The starting design was a nanobody set against a largely helical face of a type II toxin-antitoxin system RelE/ParE family toxin from Halomicrobium, possibly a single domain of that protein.

Target: MGEIEAVENVEEWVLRDLKSSSFSDEEREDAVEGIEKVEKDLVTWGRPILKVLTIVEHTGDKTVYRYRDDPLRLFFIRKGETMYCIGVGKRKTTYDRDLDQFSDRADNHPP

Starting nanobody: QVQLQESGGGLVQAGGSLRLSCAASGNKFSINYMGWYRQAPGKEREFVAAIIGDELTWYADSVKGRFTISRDNAKNTVYLQMNSLKPEDTAVYYCASGFRTYWGQGTQVTVSS

In silico complex, binder last:
């Protein structure tokens, strides 16, 4: 049994990101597939969190994790045994701006 | 929890049409993302079509121009209109929600030549 029992999504935030015109149709499907892959790795296969995700920020009482599948980035926070996808981004020349956005979301995720 | 139920599958001759439905029910879950996937025996599940909201759709290359995904928000139902069916479209069709987190049980589509 792994540490994570479920992967959930903050659908409002993820949908908003996927509607951006900066994503191609293929990138949208890759993002959706990536969310499923993270769920399979963490829940189905029970892989350790840090074998699947990278910690990229600590904000408030939450840790922001990132899954990388170039050019895509998926962002997550952990609450107990549930990992929540809080957004999708792409590699950009201004990397720090994306991290700030997802750190803000982590701070604003309901308890 | 979200429950998804596909319907509308069946046997159809090549060149024919079929409309699949995916009804969502359960707790306060949005179905703003819905996708259709299919799996033929001995093959990996493959993407068919997806819809976000009312306005953004995308399709696998193999079905572009033949299949159309749509939704009826009043019924919490997503549809897949399949036209010009080919034997290669034979598969169990699954709907997915929650960005592939929730899956239905599937509905069989069989296209005879």
């Amino acid at each position: 049994m792994g540490e994570i029992e479920a992967v959930e999504n903050v659908e409002e935030w993820v949908l908003r990101d996927l509607k951006s015109s900066s994503f191609s149709d293929e990138e949208r499907e890759d993002a959706v597939e990536g969310i499923e892959k993270v769920e399979k790795d963490l829940v189905t296969w029970g892989r350790p969190i840090l074998k699947v995700l990278t910690i990229v920020e600590h904000t408030g009482d939450k840790t922001v994790y990132r899954y990388r599948d170039d050019p895509l980035r998926l962002f997550f926070i952990r609450k107990g045994e549930t990992m929540y996808c809080i957004g999708v981004g792409k590699r950009k020349t201004t990397y720090d701006r994306d991290l700030d956005q997802f750190s803000d979301r982590a701070d604003n995720h309901p308890p | 929890q979200v429950q998804l139920q596909e319907s509308g599958g069946g046997l159809v001759q090549a060149g024919g049409s079929l409309r699949l439905s995916c009804a969502a029910s359960g707790n306060k879950f949005s179905i703003n993302y819905m996708g259709w996937y299919r799996q033929a025996p001995g093959k990996e599940r493959e993407f068919v079509a997806a819809i976000i909201g009312d306005e953004l759709t995308w399709y696998a290359d193999s079905v572009k121009g033949r299949f159309t995904i749509s939704r009826d928000n009043a019924k919490n139902t997503v549809y897949l209109q399949m036209n010009s069916l080919k034997p290669e479209d034979t598969a169990v069709y699954y709907c997915a929600s929650g960005f592939r987190t929730y899956w239905g049980q599937g509905t069989q589509v069989t296209v005879s030549s």

Numbering runs sequentially along each chain, not by an antibody scheme. In the nanobody's CDR3, F99 lay among hydrophobic target residues including V14, L15 and V32, while R100 paired with the target's E29 and E36. CDR1 met target L15 and V32, CDR2 reached from L15 to E29, and framework residues Y37 and F47 also rested against E29.

All structures and binding outcomes here are predictions, with no affinity measurements behind them. Each mutant was compared with the parent sequence, the best design up to that point.

## Mutant 1: E55M

E55M was predicted to diminish binding greatly. This CDR2 glutamate had made no lasting contact with the target, and the mutant could not be placed reliably, so contacts did not explain the loss.

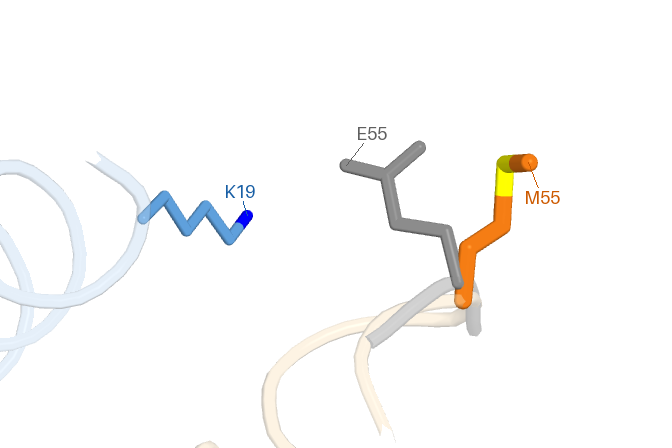
E55M is overlaid on the earlier design's pose near target K19, with the old side chain gray, the new one orange and the target blue. These views use one predicted model apiece and draw its polar contacts as dashes; a bond that most other predictions lack is treated as absent in the text.

## Mutant 2: F99L

Predicted binding improved with F99L, which entered the parent sequence. Leucine kept this CDR3 position against target N9, V14, L15 and V32 but gave up E11, L18 and I35. A smaller, more flexible hydrophobic side chain may have fitted the patch more comfortably, despite reaching less of it.

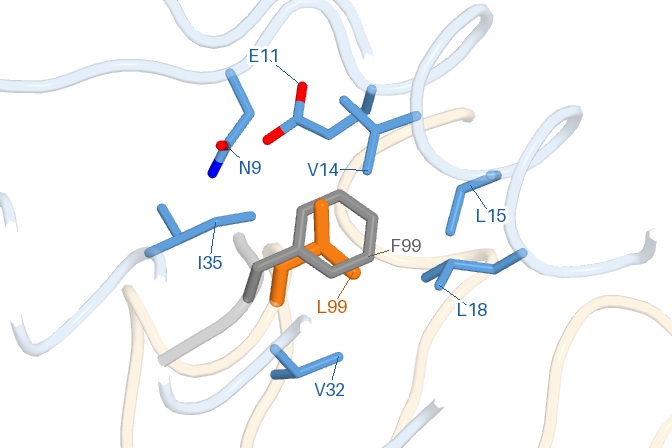
F99L is shown with target N9, E11, V14, L15, L18, V32 and I35.

## Mutant 3: Y59F

Y59F left predicted binding essentially unchanged and was not kept. With or without its hydroxyl, this CDR2 residue only grazed target D25.

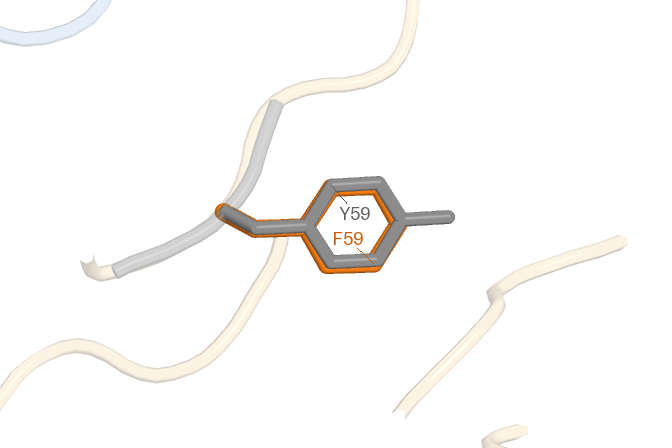
Y59F is shown, with no target residue near enough to draw.

## Mutant 4: E55A

With E55A, predicted binding was reduced. In the current parent sequence, E55 formed a salt bridge with target K19, which alanine could not replace. Nanobody Y37, L99 and R100 also lost packing against target E29, V32 and E33, respectively. Both substitutions here suggested a role for the acid, although its salt bridge had not been evident at the start.

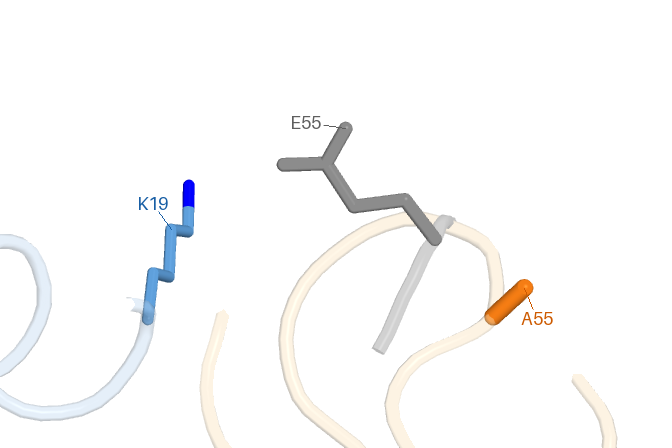
E55A is shown beside target K19.

## Mutant 5: R100L

R100L was predicted to boost binding greatly and was carried forward. In CDR3, arginine had formed salt bridges with target E29 and E36. Leucine surrendered these and lay against V32, E33 and E36, while nanobody R45 came near the like-charged target K40. Exposed salt bridges often yield little once the cost of shedding water is paid, and a compact nonpolar group probably better suited the valine and the glutamates' aliphatic stems.

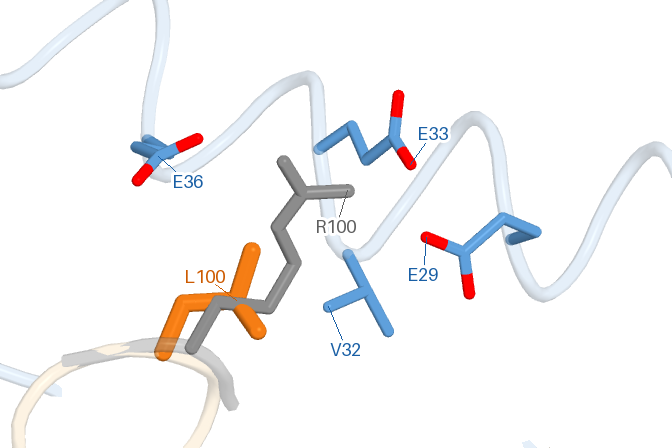
R100L is shown with target E29, V32, E33 and E36.

## Mutant 6: F29D+L56F+T101R

F29D+L56F+T101R improved predicted binding and became the parent sequence. In CDR1, position 29 went from no persistent contact to brushing target E11. In CDR2, F56 lay against target K19 and R28, as leucine had. In CDR3, R101 formed a salt bridge with target E8, where threonine had only skimmed N9. Nanobody L99 gained a backbone hydrogen bond to target E11, while I52 lost target L18. The new charge pair was a plausible contributor, but no substitution could be credited alone.

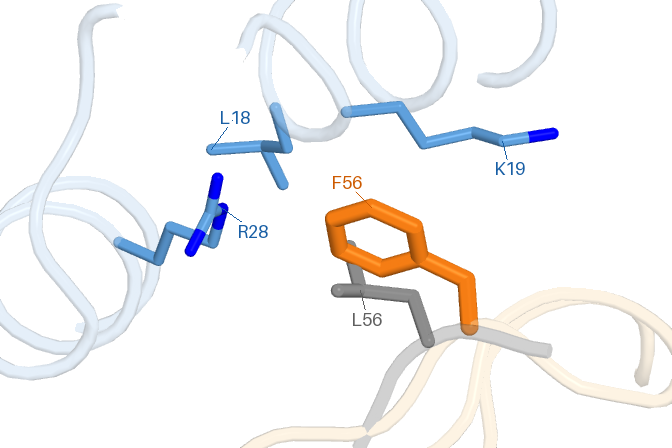
L56F is shown with target L18, K19 and R28.

## Mutant 7: G98H

G98H made no appreciable difference to predicted binding and was set aside. Glycine and histidine alike made only glancing contact with target N9 and E11, so this CDR3 position apparently had spare room. Nanobody L99 lost its backbone hydrogen bond without evident cost.

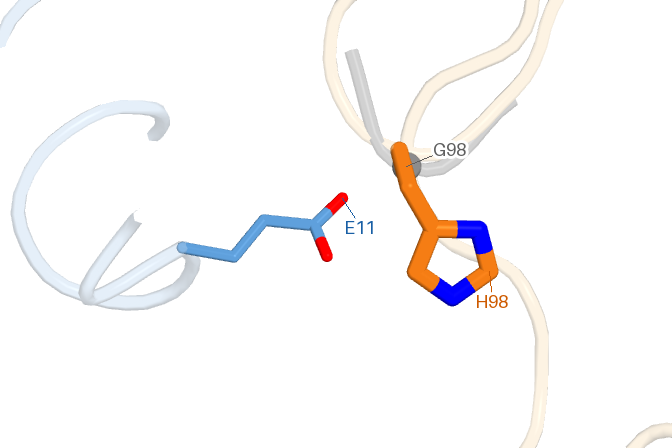
G98H is shown near target E11.

## Mutant 8: Y59L+L100S+R101Y

Predicted binding fell sharply with Y59L+L100S+R101Y. Position 59 remained marginal to target D25. Serine at 100 scarcely reached target V32 and E36, and tyrosine at 101 traded the E8 salt bridge for faint contact with target V7 and E8. The CDR3 changes were the likelier causes, though their shares could not be separated.

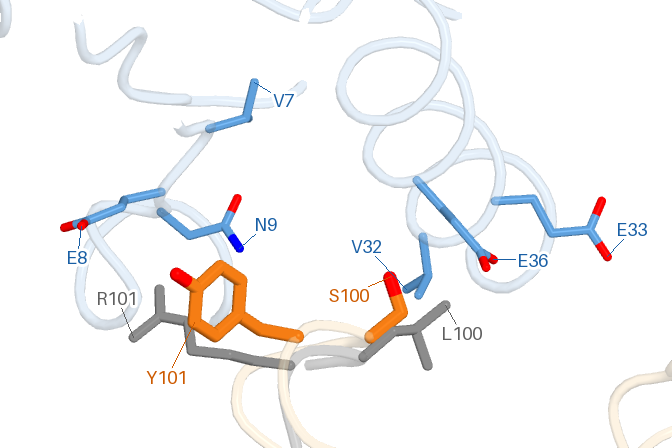
L100S+R101Y is shown with target V7, E8, N9, V32, E33 and E36.

## Mutant 9: F56V

Predicted binding held level with F56V, and the parent sequence kept F56. Valine still lay against target K19 and R28, suggesting that an aromatic ring was unnecessary. Nanobody I52 regained target L18, W58 hydrogen-bonded to target E29, and the Y59 backbone to target D25, while L99 lost its backbone bond.

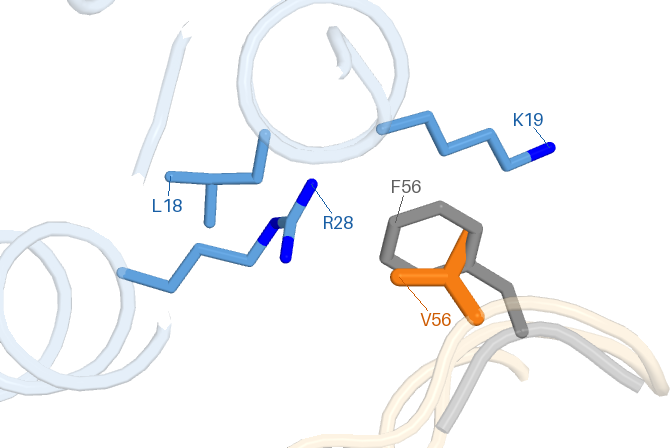
F56V is shown with target L18, K19 and R28.

## Mutant 10: F56E+Y59R+L100M

F56E+Y59R+L100M was predicted to diminish binding markedly. Glutamate at 56 gained a salt bridge with target R28 but left K19. Arginine at 59 stayed at the fringe of target D25, and methionine at 100 kept leucine's partners. Nanobody L99 lost both its backbone bond and its contact with target L15. Weaker nonpolar packing may have outweighed the new charge pair, but no single cause was isolated.

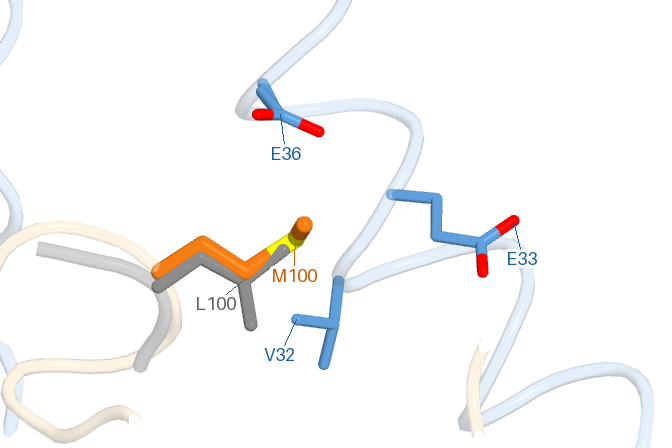
L100M is shown with target V32, E33 and E36.

## Mutant 11: Y59F

On the newer parent sequence, Y59F again left predicted binding about the same and was not adopted. Contact with target D25 stayed slight, and the loss of nanobody L99's backbone bond was tolerated.

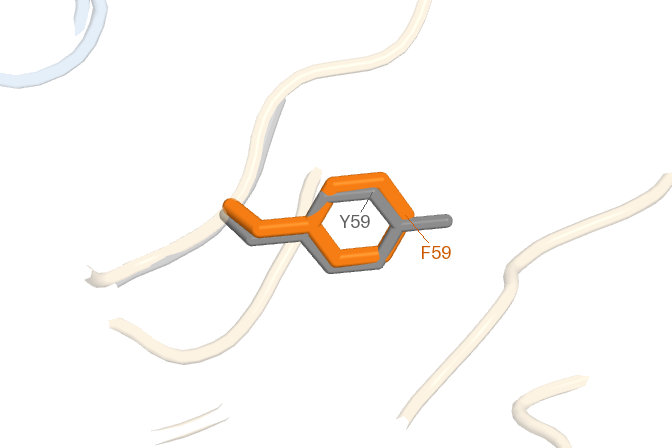
Y59F is shown in the newer parent sequence, with no target residue within drawing range.

## Mutant 12: N32K

N32K was neutral for predicted binding and was not retained. The CDR1 asparagine had rested against target L15, which lysine hardly reached, and nanobody L99 also lost that contact. The contacts did not reveal why these losses cost so little.

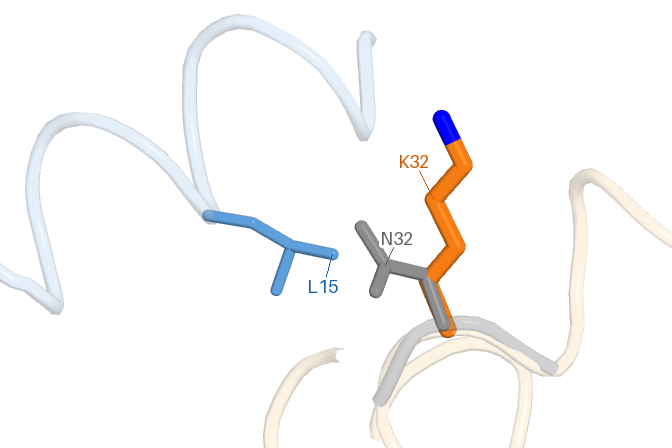
N32K is shown beside target L15.

## Mutant 13: W58H

Predicted binding was reduced by W58H. Histidine kept this CDR2 position against target D25 and R28, but its smaller, more polar ring probably covered them less effectively than tryptophan. Nanobody L99's backbone bond also disappeared, as it had in several neutral mutants.

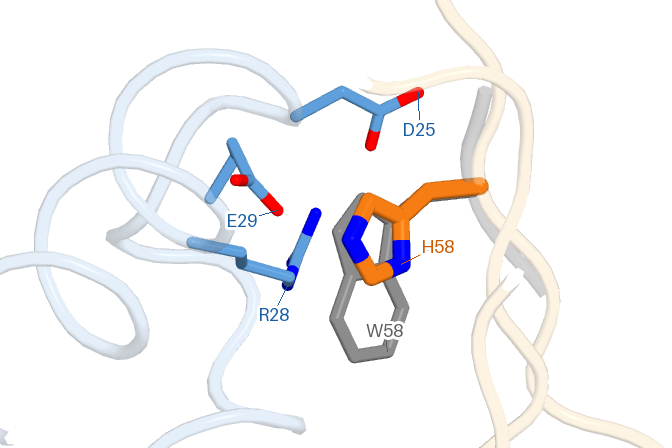
W58H is shown with target D25, R28 and E29.

## Mutant 14: F56Q

F56Q was predicted to diminish binding. Glutamine made only tenuous contact with target K19 and R28, and nanobody L99's backbone bond was lost again. Since valine had been tolerated, nonpolar contact with the stems of these basic residues seemed to matter more than size.

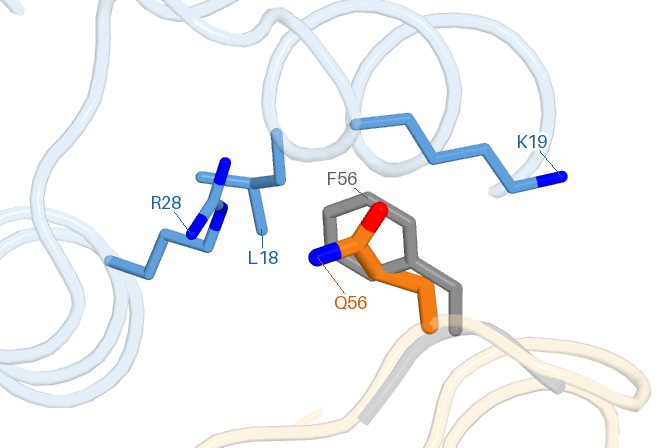
F56Q is shown with target L18, K19 and R28.

## Mutant 15: Y59H

Y59H produced no real shift in predicted binding, and the parent sequence stood. Histidine, like tyrosine, merely brushed target D25, consistent with a peripheral position.

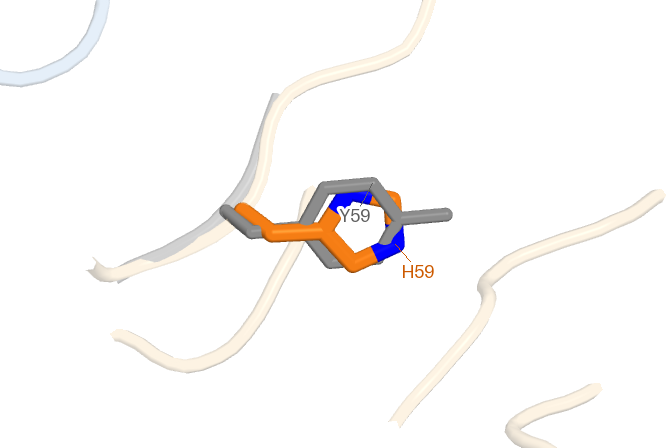
Y59H is shown, with no target residue close enough to include.

## Mutant 16: Y33F+G98E+L100I

With Y33F+G98E+L100I, predicted binding was reduced. In CDR1, position 33 kept target L15 but lost V32. Glutamate at 98 stayed at the edge of target N9 and E11, putting an acid near an acid. Isoleucine at 100 kept target V32 and E36 but lost E33. Thinner packing or charge repulsion could have been responsible.

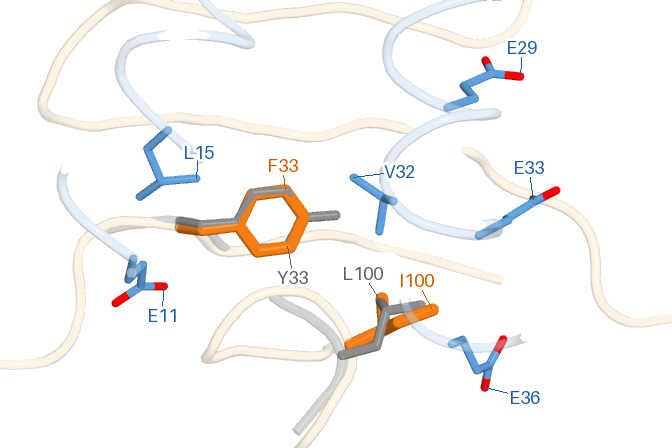
Y33F+L100I is shown with target E11, L15, E29, V32, E33 and E36.

## What the target asked of a binder

The best design was mutant 6, carrying F29D+L56F+F99L+R100L+T101R. Its interface was modelled with confidence, and its predicted binding was far better than that of the starting design.

Final nanobody: QVQLQESGGGLVQAGGSLRLSCAASGNKDSINYMGWYRQAPGKEREFVAAIIGDEFTWYADSVKGRFTISRDNAKNTVYLQMNSLKPEDTAVYYCASGLLRYWGQGTQVTVSS

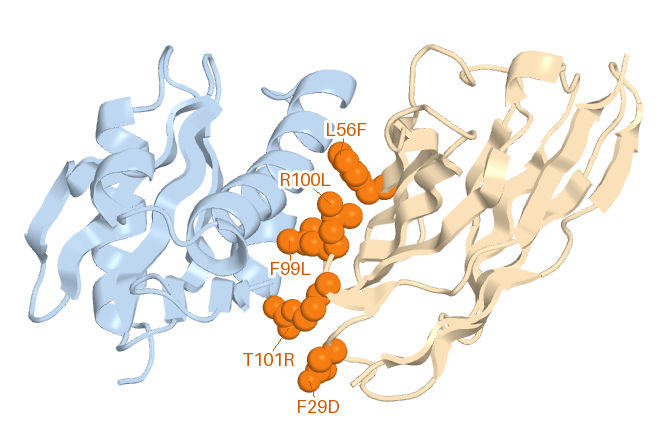
The final complex is shown with the target pale blue, the nanobody pale orange and the side chains that differ from the start as orange spheres.

The predictions favored a nonpolar center in CDR3, with leucine at 99 against target V14 and L15 and leucine at 100 against V32, E33 and E36. In CDR2, they favored a hydrophobic residue at 56 across target K19 and R28, tryptophan at 58 over D25 and R28, and glutamate at 55.

Nanobody Y33 and I52 added cover for target L15, and Y37 and F47 for E29. Salt bridges joined nanobody R101, R45 and K64 to target E8, E36 and D25, respectively, though none was tested alone. Positions 32, 59 and 98 accepted the single substitutions tried.

The predictions disfavored removing the acid at 55, a smaller ring at 58, polar residues at 56 and arginine at 100. Even on this highly charged surface, they tended to favor well-fitted nonpolar side chains over added salt bridges at the main packing positions.